The surface that the nanobody covered on Odorant-binding protein 18a, from the ananassae subgroup, was built from helices and adjoining loops. It combined a patch of aromatic and aliphatic side chains with a charged region of arginines and acidic residues. All structures and effects on binding described here came from computation, and none was measured.

Target sequence: MAVPRHSLVCLSFLLSFTICFAAEDCLKVYNLTSKKVESVPPSTPVSEVPHNIKCYSRCIIDEYFGDDDKIDLKRLENRARDDEKVILADCKQKYDDDSSDRCDYAYKIIQCLYLGRVN

Starting nanobody: QVKLEESGGGLVQAGGSLRLSCAASGSISSIYSMGWFRQAPGKEREFVADIILNNGRTYYADSVKGRFTIYRDNYKNTVYLQMNSLKPEDTAVYYCNAGAFLNPGGYWGQGTQVTVSS

Computed backbone of the complex, before any changes:
């Protein structure tokens, strides 16, 4: 059995609604191409990264966020190498109290994880 | 944006060997690692092996060290998992995973079944 795309989860609320998309739709939502996203070197200072690219990254990793709008380590543990679990915890501890917006927070976590994974 | 295609699974007797392959295509410049996870029925998915593409560094779960070897073909964007001395507890669906900078959970293949009979 092939692993199909995940179900689209949509939330509706009183005066607002959230459009929920599968991960592959994130480029379309933020008007990006794979080439434009790939043009940003991983070491680029977060403040210099275009904001829509940071929001794209938050969109891609939405399934790893908990109810507090922060990374939930339990959601990543079964997708991490055994040695990466310490890296994940350290990165979360470093940025969870950062007063960044949700897009900046996501990008900081992603960059931190990448650098830890590649040493 | 990255497509992974696994192959090489099958049925093998305990003590036997199999080699799994995973070929990456699409936005392959964005991936920094490729590796293998496995999931047995009723169990959580677990890490097996990983290789960092730019420097060749490898990682293994303790349960497979000395029996499994991960290696790559730089020219084909393909990684292999050589599985020797297979045991019934190695029975699982094996999933290829590719790590990418902007996708920390990685890209996943469809899985290939490995069944080790006693």
């Amino acid at each position: 059995m092939a692993v199909p795309r995940h179900s689209l989860v949509c939330l509706s609320f009183l005066l607002s609604f959230t459009i929920c998309f599968a991960a592959e739709d994130c480029l379309k939502v933020y008007n990006l191409t794979s080439k434009k996203v790939e043009s940003v070197p991983p070491s680029t200072p977060v403040s210099e990264v275009p904001h829509n690219i940071k929001c794209y990254s938050r969109c891609i990793i939405d399934e790893y966020f908990g109810d507090d709008d922060k990374i939930d380590l339990k959601r990543l543990e079964n997708r991490a190498r055994d040695d990466e679990k310490v890296i994940l915890a350290d990165c979360k501890q470093k940025y969870d109290d950062d007063s960044s917006d949700r897009c900046d927070y996501a990008y900081k976590i992603i960059q931190c994880l990448y650098l830890g994974r590649v040493n | 944006q990255v497509k992974l295609e696994e192959s090489g699974g099958g049925l093998v007797q305990a003590g036997g060997s199999l080699r799994l392959s995973c070929a990456a295509s699409g936005s392959i410049s964005s991936i920094y690692s490729m590796g293998w996870f496995r999931q047995a029925p009723g169990k959580e998915r677990e890490f097996v092996a990983d290789i960092i593409l730019n420097n060749g560094r490898t990682y293994y779960a303790d349960s497979v060290k000395g029996r499994f070897t991960i290696y790559r073909d730089n020219y084909k964007n393909t990684v292999y998992l050589q599985m020797n001395s297979l045991k019934p507890e190695d029975t699982a669906v094996y999933y290829c995973n590719a790590g990418a900078f902007l996708n920390p959970g990685g890209y996943w293949g469809q899985g290939t079944q490995v069944t080790v009979s006693s």

Residues are numbered sequentially along each chain, without an antibody scheme. At the start, binder Phe101, Leu102 and Pro104, in the third binding loop (CDR3), covered the nonpolar patch. Tyr32 in CDR1 lay against the target's last helix, and Asp50 in CDR2 paired with target Arg81. Each trial was made on the best design so far, called the working design, and compared with it.

## Trial 1: Positions 32, 50 and 101

Changing tyrosine 32 to phenylalanine, aspartate 50 to leucine and phenylalanine 101 to tyrosine was predicted to impair binding severely. The variant could not be placed reliably on the target. It lacked both the hydroxyl of Tyr32, a residue that had hydrogen-bonded to target Arg117, and the charge that had paired with target Arg81. Either loss may have mattered, as may the added hydroxyl at 101.

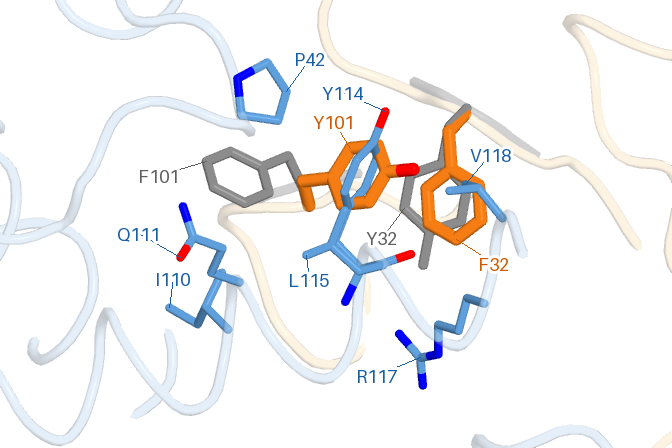
Phenylalanine 101 to tyrosine and tyrosine 32 to phenylalanine, overlaid on the earlier pose, with old side chains gray, new ones orange and target residues, including Pro42, Tyr114 and Arg117, blue. Throughout, dashed lines are the polar contacts of just the one model drawn; some don't hold up in repeat predictions, and the text doesn't count them.

## Trial 2: Positions 27, 32 and 101

Serine 27 to threonine, tyrosine 32 to lysine and phenylalanine 101 to aspartate together came out far behind in the prediction. No dependable binding geometry emerged. Binder Phe101 had nestled among target Pro42, Tyr107, Ile110, Gln111 and Tyr114, where burying a carboxylate would probably be costly, and lysine at 32 would have faced the like charge of target Arg117.

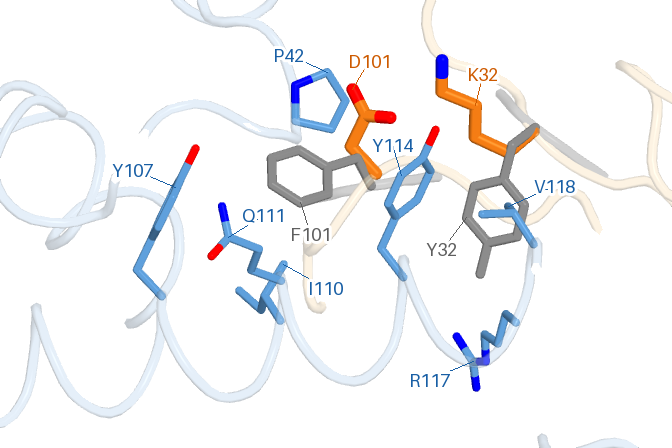
Phenylalanine 101 to aspartate and tyrosine 32 to lysine, overlaid on the earlier pose beside target Ile110, Tyr114 and Arg117.

## Trial 3: Position 99

The substitution of glycine 99 to arginine was strongly favored by the calculation. Glycine had made no lasting contact, whereas arginine formed a salt bridge with target Glu84, hydrogen-bonded to the backbone of target Arg79 and lay against target Arg117. Reaching this unused surface apparently outweighed the nearby positive charges of target Arg81 and Arg117, and the loss of close packing between binder Asp50 and target Arg81. This variant became the working design.

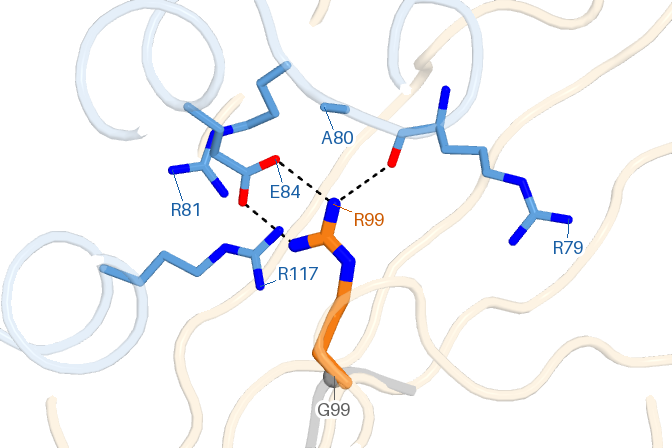
Glycine 99 to arginine among target Arg79, Arg81, Glu84 and Arg117.

## Trial 4: Positions 50, 104 and 105

With aspartate 50 to isoleucine, proline 104 to tryptophan and glycine 105 to arginine, the design ranked far lower. Its position on the target was uncertain. Isoleucine could not keep the salt bridge to target Arg81, and the bulky CDR3 replacements may have crowded a loop whose proline had rested on target Ile61.

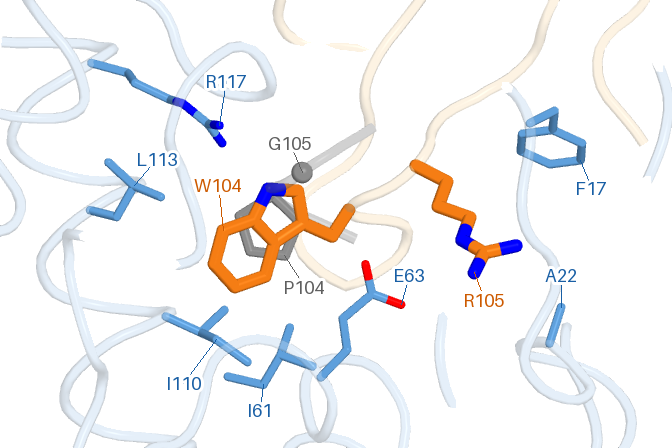
Proline 104 to tryptophan and glycine 105 to arginine, with target Ile61, Glu63, Ile110 and Arg117.

## Trial 5: Positions 32, 59 and 101

Tyrosine 32 to alanine, tyrosine 59 to serine and phenylalanine 101 to methionine made the modelled interaction much weaker. Methionine retained the phenylalanine's partners, but Ala32 kept target Tyr114 while losing Arg117 and Val118, and Ser59 only grazed target Arg81. The nanobody shifted, giving up contacts with target Tyr56, Arg79 and Ala80. Lost aromatic surface was a plausible cause, though no substitution was isolated.

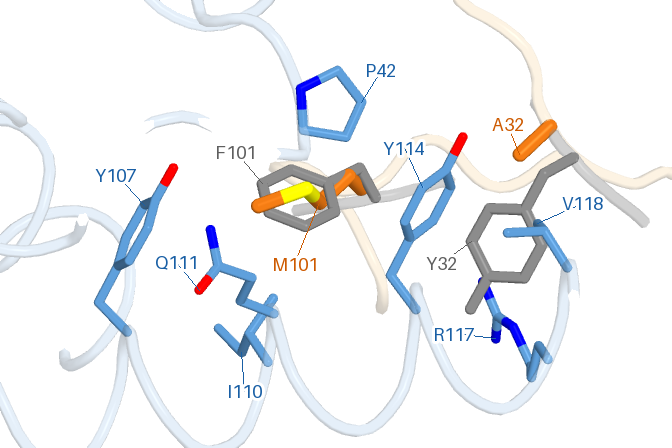
Phenylalanine 101 to methionine and tyrosine 32 to alanine, with target Pro42, Tyr114, Arg117 and Val118.

## Trial 6: Position 103

On its own, asparagine 103 to phenylalanine was disfavored by the calculation. The asparagine had brushed target Ile60, and the new ring reached target Ala23. Other contacts appeared, including a salt bridge from binder Asp50 to target Arg117, while binder Phe37 parted from target Arg79 and Ala80. These mixed changes did not clearly explain the result.

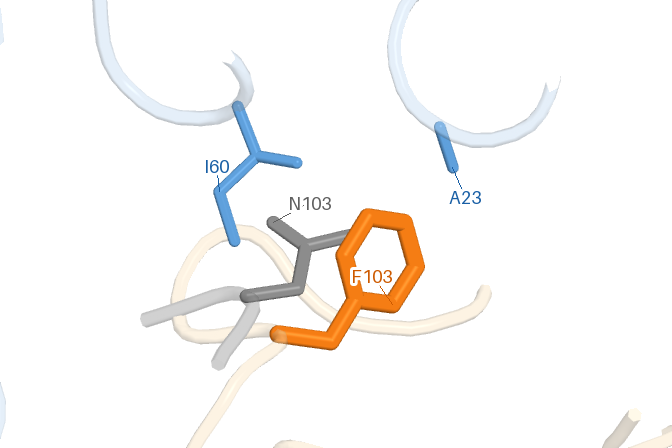
Asparagine 103 to phenylalanine beside target Ala23 and Ile60.

## Trial 7: Position 99

Changing arginine 99 to aspartate was predicted to impair binding. Aspartate formed salt bridges with target Arg81 and Arg117, but faced the like charge of target Glu84 and lost the hydrogen bond to the target's Arg79 backbone. The nanobody moved, and its Phe37 left target Arg79 and Ala80 for Arg81. Complementing the arginines seemingly did not repay these costs.

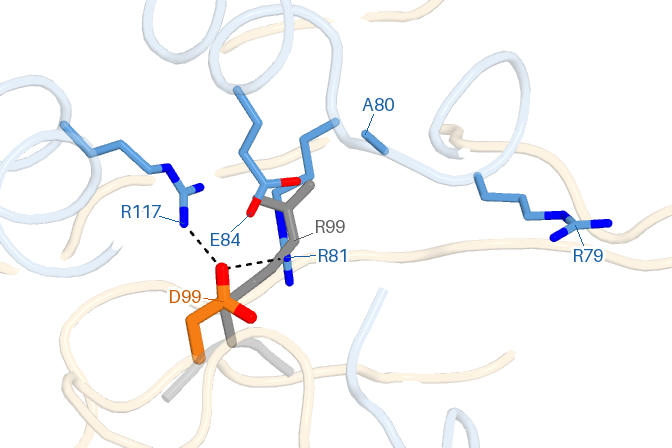
Arginine 99 to aspartate among target Arg79, Arg81, Glu84 and Arg117.

## Trial 8: Positions 32, 50 and 102

A variant combining tyrosine 32 to phenylalanine, aspartate 50 to tyrosine and leucine 102 to alanine ranked far lower. The modelled complex was too uncertain to interpret. Besides removing polar groups that had faced target Arg117 and Arg81, the substitutions shortened a leucine that had touched target Val37, Tyr56, Tyr107 and Ile110, so several anchors may have loosened together.

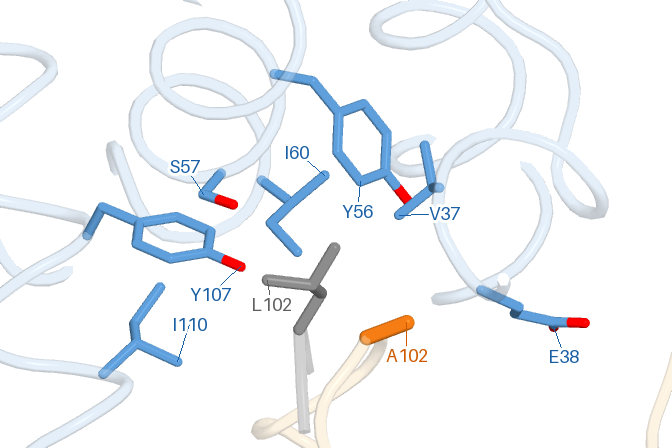
Leucine 102 to alanine, with target Val37, Tyr56, Tyr107 and Ile110.

## Trial 9: Positions 54, 99 and 103

Asparagine 54 to aspartate, arginine 99 to aspartate and asparagine 103 to threonine came out behind in the prediction. Binder Asp54 found no regular partner, and Thr103 only skimmed target Ile60. Asp99 paired with target Arg117 but again sat near target Glu84, and the nanobody shifted. The resemblance to trial 7 suggested that position 99 contributed.

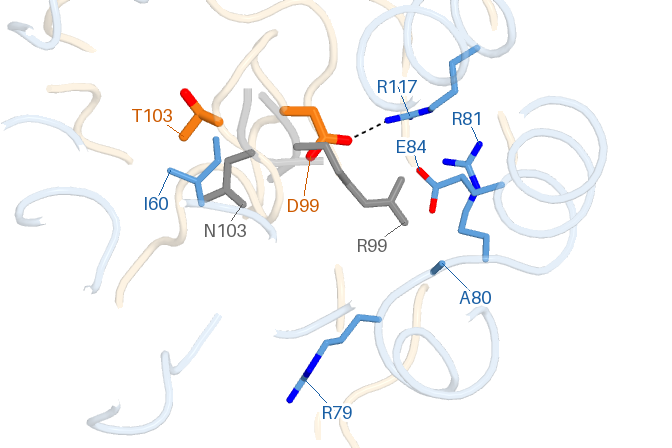
Arginine 99 to aspartate and asparagine 103 to threonine, with target Ile60, Glu84 and Arg117.

## Trial 10: Positions 27, 52 and 102

After serine 27 to histidine, isoleucine 52 to valine and leucine 102 to valine, the modelled interaction got weaker. His27 settled against target Glu38, but Val52 drew back from target Val118, and Val102 kept target Val37 and Tyr56 while losing Tyr107 and Ile110. The shorter side chains probably filled these nonpolar spaces less well.

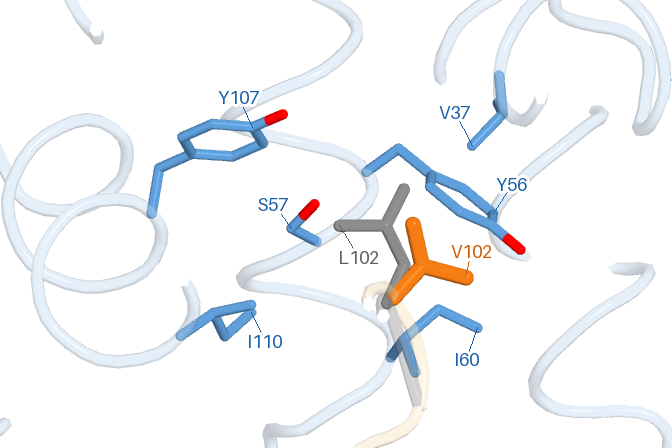
Leucine 102 to valine, with target Val37, Tyr56, Tyr107 and Ile110.

## Trial 11: Positions 59, 99 and 105

The combination of tyrosine 59 to proline, arginine 99 to tyrosine and glycine 105 to serine was heavily disfavored by the calculation. Tyr99 preserved contacts with target Arg79 and Arg117 but not the salt bridge to Glu84, and Ser105 engaged target Tyr64 and Arg79. Pro59 scarcely reached target Arg81 and, lacking a backbone amide hydrogen, may also have disturbed its own strand.

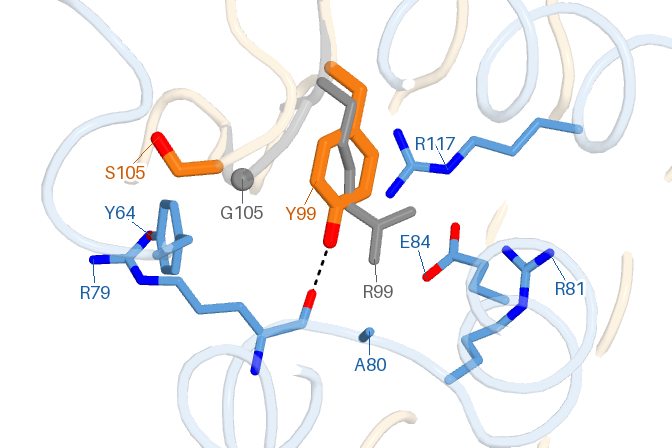
Arginine 99 to tyrosine and glycine 105 to serine, with target Tyr64, Arg79, Glu84 and Arg117.

## Trial 12: Position 50

Aspartate 50 to tyrosine, made alone, put the design far behind in the prediction. The ring lay against target Arg81, but the salt bridge was gone. Packing evidently could not replace charge pairing here, a loss that may also have contributed in trials 1, 4 and 8.

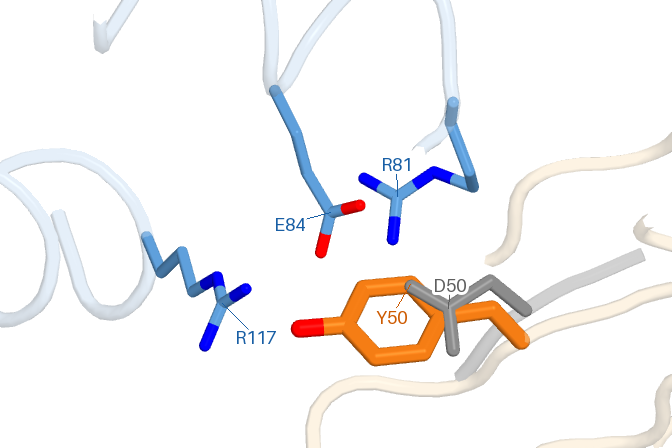
Aspartate 50 to tyrosine beside target Arg81, Glu84 and Arg117.

## Trial 13: Positions 30, 55 and 99

Serine 30 to asparagine, asparagine 55 to glycine and arginine 99 to asparagine were predicted to impair binding greatly. Asn30 met target Glu38, Gly55 lost a faint contact with target Val118, and Asn99 hydrogen-bonded to target Arg79 and Glu84 without a salt bridge. As the nanobody shifted, its Tyr32 lost the hydrogen bond to target Arg117 and its Tyr59 left target Arg81. The new polar contacts apparently did not compensate.

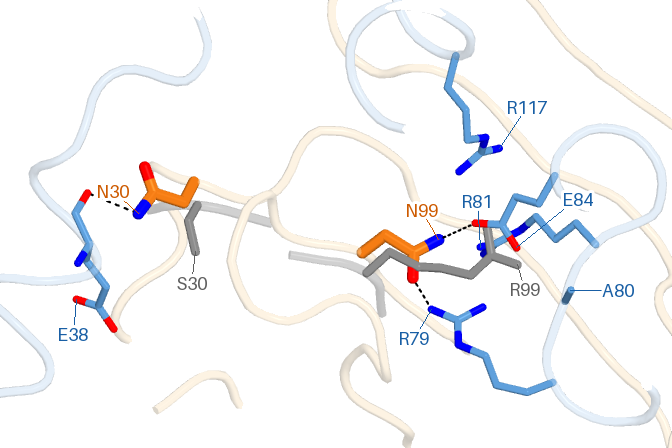
Arginine 99 to asparagine and serine 30 to asparagine, with target Glu38, Arg79 and Glu84.

## Trial 14: Position 59

Tyrosine 59 to histidine left predicted binding essentially unchanged. Histidine rested against target Arg81 as tyrosine had and added a hydrogen bond to it, suggesting that either ring could serve. The working design kept tyrosine.

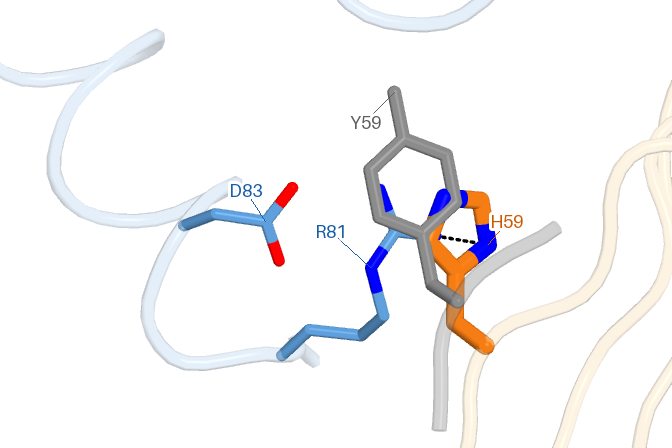
Tyrosine 59 to histidine beside target Arg81 and Asp83.

## Trial 15: Positions 32, 102 and 104

With tyrosine 32 to serine, leucine 102 to arginine and proline 104 to leucine, the design ranked lower. Arg102 hydrogen-bonded to target Ser57, Tyr107 and the Val37 backbone, and Leu104 spread across target Ile61, Tyr64, Leu76, Ile110 and Leu113. Ser32, however, lost target Arg117 and Val118. That loss, or the cost of a charge in a largely nonpolar site, may have outweighed the added contacts.

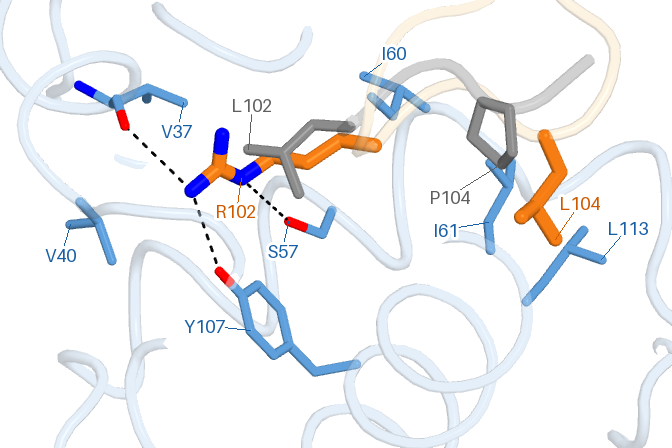
Leucine 102 to arginine and proline 104 to leucine, with target Val37, Ser57, Ile61 and Tyr107.

## Trial 16: Positions 55, 99 and 103

Asparagine 55 to aspartate, arginine 99 to proline and asparagine 103 to phenylalanine together came out ahead in the prediction. Pro99 gave up the arginine's polar contacts but sat against target Arg81 without charge repulsion. Asp55 only grazed target Val118, as Phe103 did target Ala23 and Ile60. The nanobody shifted, bringing its Gln1, Ser27 and Ser30 onto target Glu38, although Tyr32 lost its hydrogen bond to target Arg117 and Tyr59 left target Arg81.

Proline may have shaped the loop for this new seating, but its effect was not isolated, and Phe103, disfavored alone, may have behaved differently in this company. All three substitutions entered the working design.

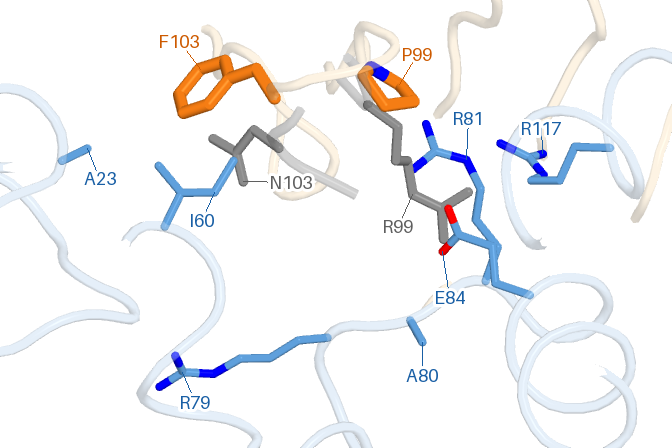
Arginine 99 to proline and asparagine 103 to phenylalanine, with target Ala23, Ile60, Arg81 and Glu84.

## Trial 17: Positions 34, 52 and 107

Methionine 34 to tyrosine, isoleucine 52 to tyrosine and tyrosine 107 to lysine made the modelled interaction much weaker. Binder Tyr52 leaned on target Arg117, but Tyr34 found no stable partner, and Lys107 lost the tyrosine's hydrogen bond to target Glu38. The nanobody moved, and its Gln1, Ser27 and Ser30 also released that glutamate, which plausibly contributed. The substitutions were not kept.

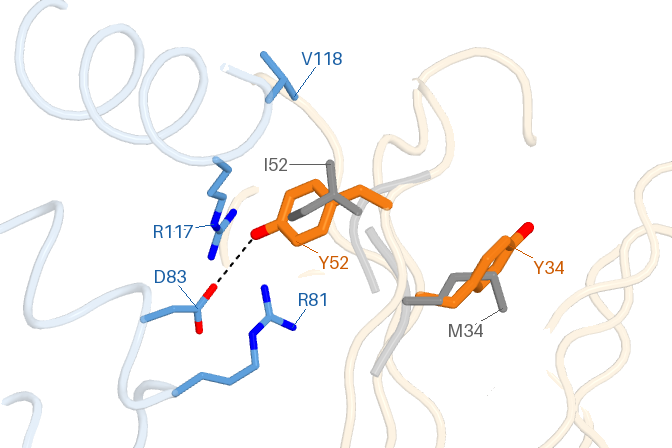
Isoleucine 52 to tyrosine and methionine 34 to tyrosine, with target Arg81, Asp83, Arg117 and Val118.

## The resulting design

The best design overall came from trial 16 and ranked far higher than the start in the prediction. Its net substitutions were asparagine 55 to aspartate, glycine 99 to proline and asparagine 103 to phenylalanine, and its interface was modelled with confidence.

Final nanobody: QVKLEESGGGLVQAGGSLRLSCAASGSISSIYSMGWFRQAPGKEREFVADIILNDGRTYYADSVKGRFTIYRDNYKNTVYLQMNSLKPEDTAVYYCNAPAFLFPGGYWGQGTQVTVSS

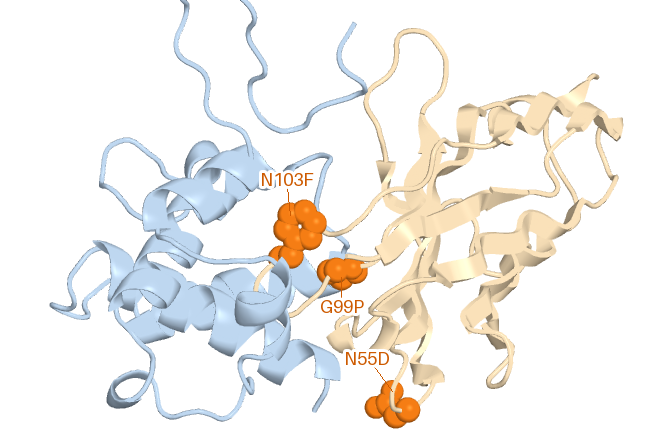
The whole final complex, with the target pale blue, the binder pale orange and side chains that differ from the start as orange spheres.

On the nonpolar patch, the predictions favored keeping large, uncharged binder side chains: Phe101 against target Pro42, Ile110 and Tyr114, Leu102 against target Val37 and Tyr107, and Tyr32 against target Tyr114, Arg117 and Val118, with the binder's Pro104 alongside. These positions were changed only in combinations, so their individual weights remained uncertain. In the charged region, the clearest preference was for aspartate at binder position 50, paired with target Arg81, while position 59 accepted tyrosine or histidine. Hydrogen-bonding groups facing target Glu38, such as binder Ser27 and Tyr107, also accompanied the best result.

At binder position 99, the predictions favored arginine over glycine or aspartate, and proline further still when it came with Asp55 and Phe103, suggesting that fit mattered more than any one charge. They disfavored removing the charge of Asp50, placing an acid at 99 beside target Glu84, and combinations that shortened or charged the nonpolar anchors, even when new contacts appeared elsewhere.